# Designing an antibody against a Paenibacillus FixH family protein

The binder covers a surface of β-strands and adjoining loops on a FixH family protein from Paenibacillus, where charged side chains lie beside histidines and methionines. All structures and binding effects here are computed, not measured, and may be mistaken.

Target: MIQVDLVLPTGPVETLQSVPFEARVTQGEEPVADAQEVSFEFRLVGQDEHDLIDANHVENGSYRIDKTFEAEGTYEVTAHVTARGMHVMPKKEIVVGNPGKK

Starting antibody Fv: VH: QVQLVQSGAEVKKPGSSVKVSCKASGGNFEYDIFGWVRQAPGQGLEWVGSVLPILGSTNYARKFQGRVTITADKSSNIAYMELTSLRFEDTAVYYCARAIQEELSDTIYPNLGAFDVWGQGTTVTVSS VL: QSALTQPPSASGSPGQSVTISCTGTYNDGGDLLFVSWYQQHAGKVPKLMIFEDSKRPSGVPDRFSGSKSGNTASLTVSGLQAEDEADYYCSSYDLSLRATVFGGGTKLTVL

Backbone model:
């Protein structure tokens, strides 16, 4: 089985900033540097639209992208990883800006 | 519960093309993997290819490369398989199928090669 | 050609156990990957009985069990019943081809 650790940025996330996202892909203790496909999906909660960003391998099984958010809100972030005969898609939420303030 | 309903039987001439549809209901179409498996009369199962609708990613069996196109329309929840340059040996029942999913914590694990939901099949007859 | 070899037939009496083998003949000599087993009654669509070598989908009775060792997988049907009479197919995933491969099938007869 492959494991995918979807790594979110630390600290507050604001609109109109370049924000890094990372997927760390391993099988057992070994890094998976040869994933067939890695793509990040961003979906604003309450919307049907999503943004897909393909990621490149950087090092040691790490796949990275930079994302700029144009709207405040809670986003679902899904890392789509195809490797070793598997497709794995961990999902996390991230808050951009201060949606609850309004 | 997921259900797959396929288009009706087709009779085609050699050299022509066929496009089979597979309407999915009851699931989360974008995040499923759909495969196409065929079975010639009296023969075994043969994988044709698969699609992941969210990414549009496809894989095809080598013998069909260049003749098959598998697509997914997320707006209608329909997967398609088009096979061109038809030959007599393409006569078969063509099944669409959905890959089984597992959920562990906050991660969904579709299995690329294990199909748990099957359409009823579409008979394609290639005849002159 | 199929790269997975199954016996063309198998048989057993009610209440007995039957084991169907599935052997890889891939040129890389590696272990089978993600073995699945399908049951198909005459005129019916295939049904997934085993996936990921030994896991059972919901609704499949535990008298169906799968195992794998190296390049050989096995489906064991214990407590054999008349309704188990069907064709059985194994499948495996080939990493280099990025393809699912099916075995040729085994016709199981209940005597």
């Amino acid at each position: 089985m492959i494991q995918v650790d979807l790594v979110l940025p630390t600290g507050p996330v604001e609109t109109l900033q370049s924000v890094p996202f990372e997927a760390r892909v391993t099988q057992g203790e070994e890094p998976v540097a040869d994933a067939q496909e890695v793509s990040f999906e961003f979906r604003l909660v309450g919307q049907d639209e999503h943004d897909l960003i393909d990621a490149n391998h950087v090092e040691n099984g790490s796949y990275r992208i930079d994302k700029t958010f144009e709207a405040e809100g809670t986003y679902e972030v899904t890392a789509h990883v195809t490797a070793r005969g598997m497709h794995v898609m961990p999902k996390k939420e991230i808050v951009v800006g201060n949606p609850g303030k309004k | 519960q997921v259900q797959l309903v396929q288009s009706g039987a087709e009779v085609k001439k050699p050299g022509s093309s066929v496009k089979v549809s597979c309407k999915a209901s009851g699931g989360n179409f974008e995040y499923d993997i759909f495969g196409w498996v065929r079975q010639a009369p009296g023969q075994g199962l043969e994988w044709v290819g698969s699609v992941l609708p969210i990414l549009g990613s496809t894989n095809y069996a080598r013998k069909f490369q260049g003749r098959v196109t598998i697509t997914a329309d997320k707006s209608s929840n329909i997967a398609y398989m088009e096979l061109t340059s038809l030959r007599f040996e393409d006569t078969a029942v063509y099944y669409c199928a959905r890959a089984i999913q597992e959920e562990l914590s906050d991660t969904i694990y579709p299995n690329l090669g294990a199909f748990d939901v099957w359409g009823q099949g579409t008979t394609v007859t290639v005849s002159s | 050609q199929s790269a997975l070899t199954q016996p063309p037939s198998a048989s057993g009496s009610p209440g007995q156990s039957v084991t169907i083998s599935c052997t890889g003949t891939y040129n890389d000599g590696g272990d089978l990957l993600f073995v699945s087993w399908y049951q198909q009654h005459a005129g019916k669509v295939p049904k997934l009985m085993i996936f990921e070598d030994s896991k059972r989908p919901s609704g499949v009775p535990d008298r169906f069990s799968g195992s794998k060792s190296g390049n050989t997988a096995s489906l064991t049907v214990s407590g054999l019943q008349a309704e188990d009479e069907a064709d059985y197919y194994c499948s495996s995933y080939d990493l280099s081809l990025r393809a699912t491969v099916f075995g040729g099938g085994t016709k199981l007869t209940v005597l």

H: and L: mark the binder's heavy and light chains, each numbered sequentially. Unprefixed residues belong to the target. Each variant is compared with the parent, the best design so far.

## 1. H:L52T and L:R98K

Problem: Do these edits weaken or strengthen the association with the target?

Solution: They are predicted to weaken it. In CDR-H2, H:L52 rests against H87, which the shorter threonine only grazes, although H:I33 gains contact there. In CDR-L3, lysine keeps L:R98's contact with Q36. Poorer packing on H87 may be the cause, but neither edit is isolated.

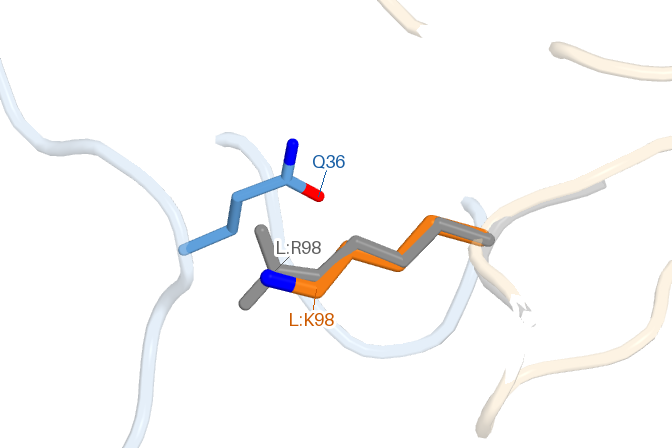
L:R98K beside Q36, with the old side chain gray, the new one orange and target residues blue. Only one of the repeated predictions is pictured each time, with dashes for its possible hydrogen bonds; some don't hold up in repeat predictions, and the text doesn't count them.

## 2. H:L52Y

Problem: Does H:L52Y make the binder stick better?

Solution: No, predicted binding is far worse. Leucine packs against H87, whereas the tyrosine variant cannot be placed reliably. With threonine reaching poorly and tyrosine perhaps too bulky, this site seems to suit a medium-sized hydrophobe.

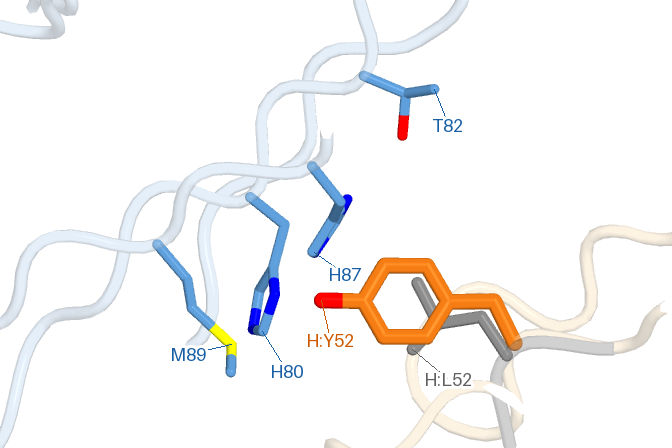
H:L52Y laid onto the parent's pose, near H80, T82, H87 and M89.

## 3. L:Y93E

Problem: Is L:Y93E bad news for binding?

Solution: Yes, the prediction is very bad news. This CDR-L3 tyrosine lies against G85, and with glutamate the binding geometry becomes uncertain. Glycine leaves backbone exposed, which probably suits a flat ring better than a charge that needs water.

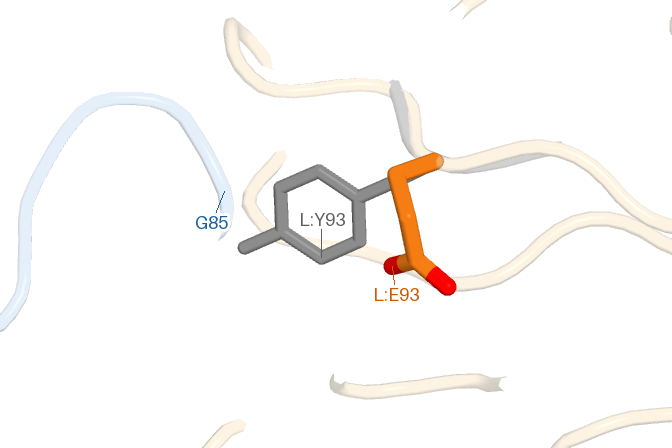
L:Y93E laid onto the parent's pose, beside G85.

## 4. H:Y31L and H:N59T

Problem: Does this pair weaken or strengthen the association?

Solution: It weakens the modelled association. H:Y31 in CDR-H1 hydrogen-bonds to E41 and R43 and packs against E41, H80 and M89. Leucine has no hydroxyl and merely brushes H80 and M89. In CDR-H2, threonine loses H:N59's hydrogen bond to Q36. Either loss could matter.

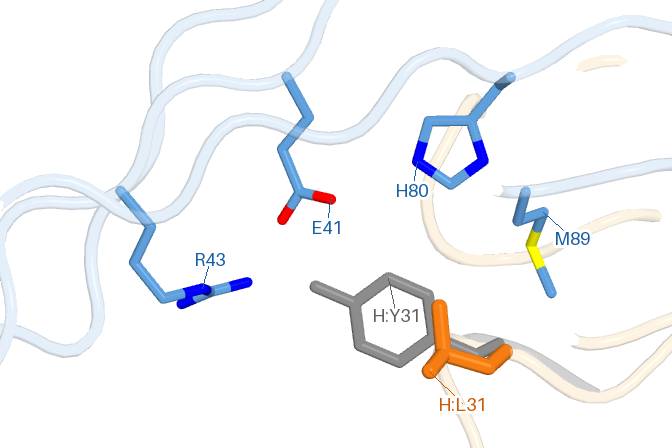
H:Y31L with E41, R43, H80 and M89.

## 5. H:L55Y and H:I108L

Problem: Do these edits improve the binder's grip?

Solution: No, the expected grip is much poorer. In the parent, H:L55 of CDR-H2 nestles among E37, S39, L52 and H80, while H:I108 of CDR-H3 meets M89 through packing and a backbone hydrogen bond. The variant has no dependable placement. Tyrosine may crowd its site, or leucine may favor strand pairing less than isoleucine does.

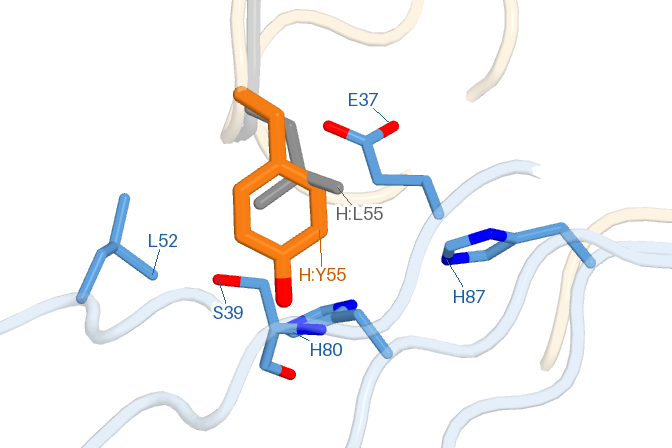
H:L55Y laid onto the parent's pose, near E37, S39, L52 and H80.

## 6. H:E30K and H:L55D

Problem: Are these edits bad news for binding?

Solution: Yes, computed binding falls sharply. H:E30 in CDR-H1 forms a salt bridge with R43, which lysine would repel. Aspartate would replace H:L55's nonpolar packing with a negative charge near E37. Both explanations are inferences, since the variant's pose is unresolved.

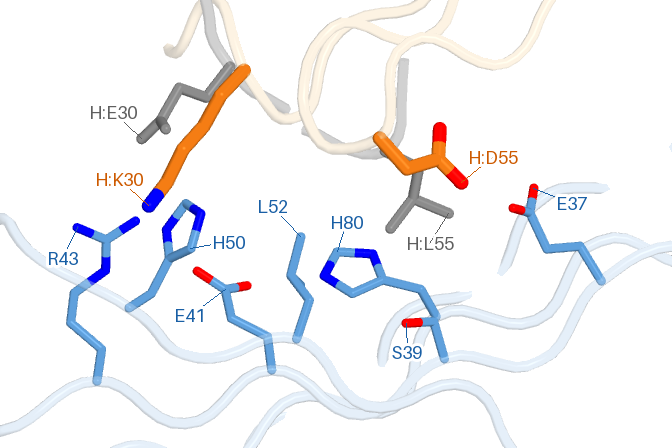
H:L55D and H:E30K laid onto the parent's pose, near E37, E41, R43 and L52.

## 7. H:S57D and H:N59T

Problem: Does this pair weaken or strengthen the association?

Solution: It is predicted to weaken it greatly. These CDR-H2 residues hydrogen-bond to E37 and Q36, respectively, in the parent, but the variant yields no trustworthy arrangement. Aspartate may repel E37. Variant 4 keeps a pose with H:N59T, which casts suspicion on H:S57D without isolating it.

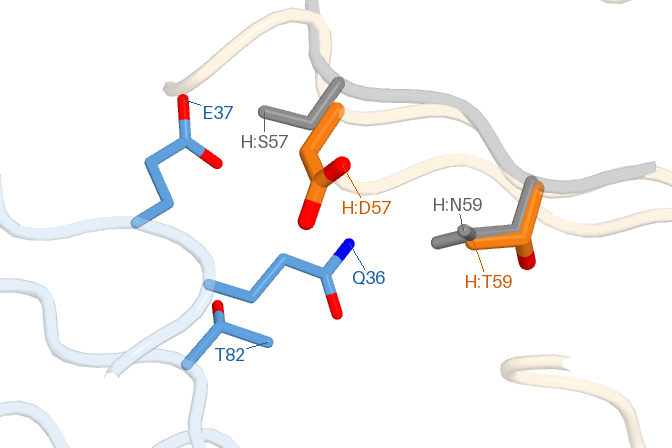
H:S57D and H:N59T laid onto the parent's pose, near Q36, E37 and T82.

## 8. H:Y31G and H:I54V

Problem: Do these edits make the binder stick better?

Solution: No, modelled binding is much worse. Glycine gives up H:Y31's hydrogen bonds and ring packing, leaving a faint touch on M89. In CDR-H2, H:I54 contacts E41, H50 and H80, while the smaller valine contacts L52 and H80. Shrinking both side chains probably leaves this patch underfilled.

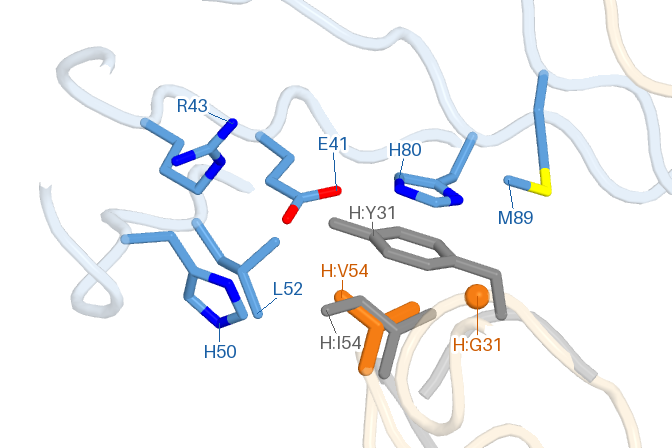
H:I54V and H:Y31G with E41, R43, H50, L52, H80 and M89.

## 9. H:I54Y and L:R98L

Problem: Are these edits bad news for binding?

Solution: Yes, a large loss is predicted. The parent's H:I54 fits against E41, H50 and H80, and L:R98 leans on Q36. The variant's position is too uncertain to assign new contacts. Tyrosine may be too large, and leucine may suit the polar Q36 poorly.

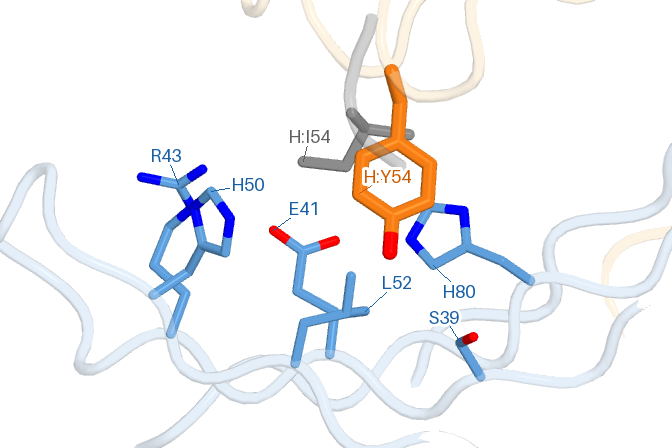
H:I54Y with E41, H50, L52 and H80.

## 10. H:I54F

Problem: Does H:I54F weaken or strengthen the association?

Solution: It weakens it greatly in the prediction. Replacing the isoleucine beside E41, H50 and H80 is enough to leave no reliable pose. Phenylalanine lacks tyrosine's hydroxyl, so ring size or shape is the likelier obstacle for both.

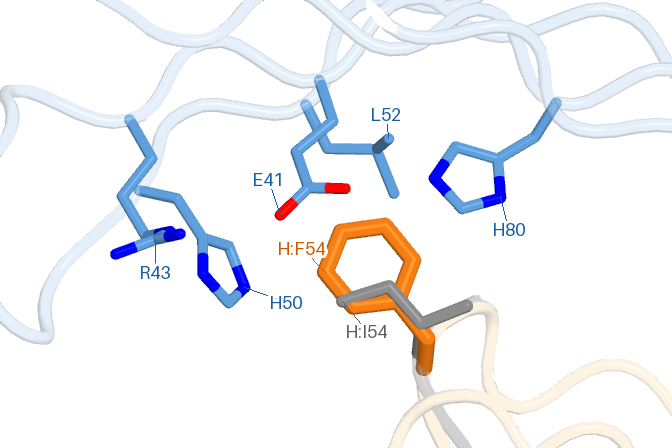
H:I54F with E41, H50, L52 and H80.

## 11. H:L112P and L:F34Y

Problem: Do these edits tighten the binder's hold?

Solution: Yes, predicted binding improves, and this variant becomes the parent. Both positions, in CDR-H3 and CDR-L1 respectively, keep their packing on G85 and M86. The tyrosine adds a hydrogen bond to the backbone of R84, while proline may stiffen CDR-H3. Either could contribute.

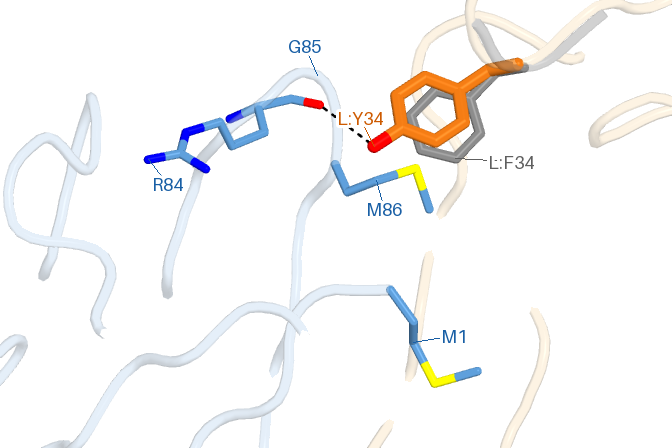
L:F34Y with R84, G85 and M86.

## 12. H:L104N and L:L95Q

Problem: Are these edits bad news for binding?

Solution: No, the prediction is good news, and both carry forward. Neither leucine nor asparagine at H:104 in CDR-H3 holds a lasting target contact. In CDR-L3, glutamine only skims R84, where L:L95 packs in the parent. H:I33 gains contact with H87, but it also does so in variant 1, so the contacts do not clearly explain the gain.

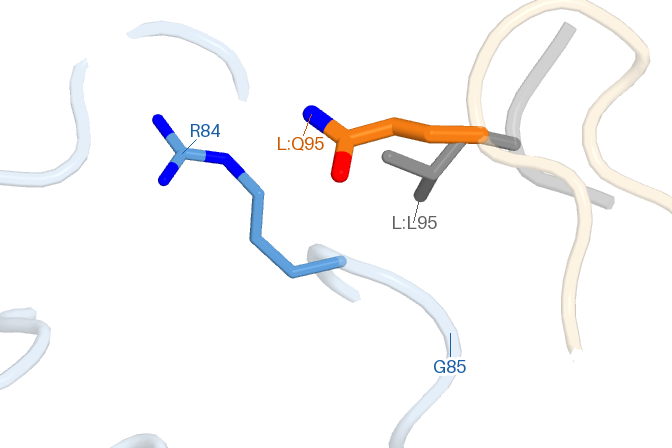
L:L95Q with R84 and G85.

## 13. H:E30N and L:R98M

Problem: Does this pair weaken or strengthen the association?

Solution: It weakens the computed association. In this parent, H:E30 just brushes H50, and asparagine makes no stable contact. Methionine preserves L:R98's packing on Q36. These small contact changes explain little, although losing the two charges may matter.

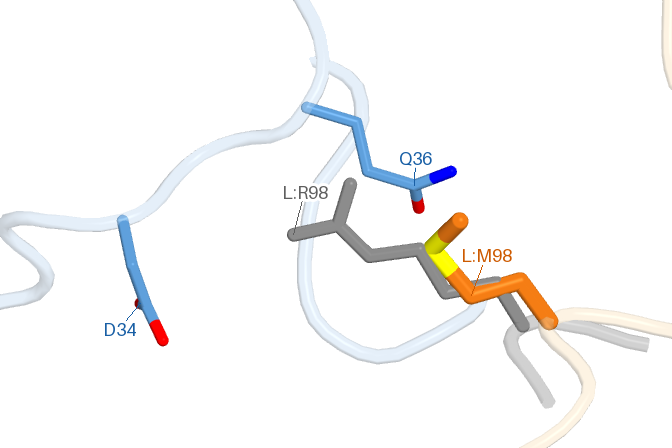
L:R98M with D34 and Q36.

## 14. H:P110I

Problem: Does H:P110I make the binder stick better?

Solution: Yes, predicted binding improves greatly, and the edit is kept. Isoleucine retains this CDR-H3 proline's packing on H87 and M89 and adds a backbone-to-backbone hydrogen bond with H87. Proline has no backbone NH to donate, so replacing it probably extends the pairing between CDR-H3 and the target strand.

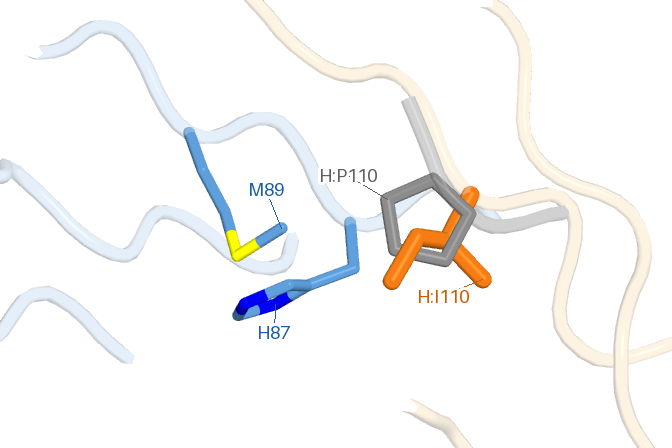
H:P110I with H87 and M89.

## The resulting design

Variant 14 is the best overall, carrying H:L104N, H:P110I, H:L112P, L:F34Y and L:L95Q. Its interface is modelled with confidence, and its predicted binding is far better than the starting design's.

Final sequence: VH: QVQLVQSGAEVKKPGSSVKVSCKASGGNFEYDIFGWVRQAPGQGLEWVGSVLPILGSTNYARKFQGRVTITADKSSNIAYMELTSLRFEDTAVYYCARAIQEENSDTIYINPGAFDVWGQGTTVTVSS VL: QSALTQPPSASGSPGQSVTISCTGTYNDGGDLLYVSWYQQHAGKVPKLMIFEDSKRPSGVPDRFSGSKSGNTASLTVSGLQAEDEADYYCSSYDQSLRATVFGGGTKLTVL

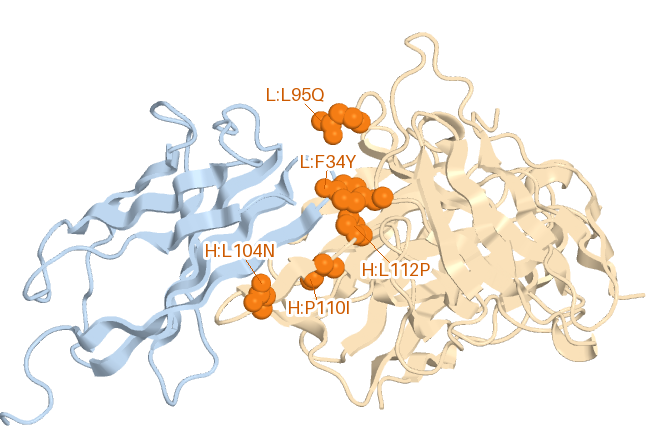
The final complex, with the target pale blue, the binder pale orange and side chains that differ from the start as orange spheres.

## What this target wants

The predictions favor a CDR-H3 that pairs with the target strand, with the backbones of H:D106, H:I108 and H:I110 bonding to K91, M89 and H87. H:110 appears to need a free backbone NH and a hydrophobic side chain. At the neighboring R84–M86 turn, they favor the rings of L:Y93 and H:P112, together with L:Y34, whose hydroxyl can reach the backbone.

Across the other strands, the favored arrangement has aliphatic packing from H:L52, H:I54 and H:L55, with H:Y31 bonding to E41 and R43. H:E30 pairs with R43 in the final model, and neutral polar H:S57 and H:N59 meet E37 and Q36. Several of these preferences rest on paired edits.

The clearest things to avoid are aromatic rings at H:52 or H:54, glutamate at L:93 and proline at H:110. More tentatively, the predictions disfavor shrinking H:Y31, enlarging H:L55, and placing acids near E37 or lysine near R43.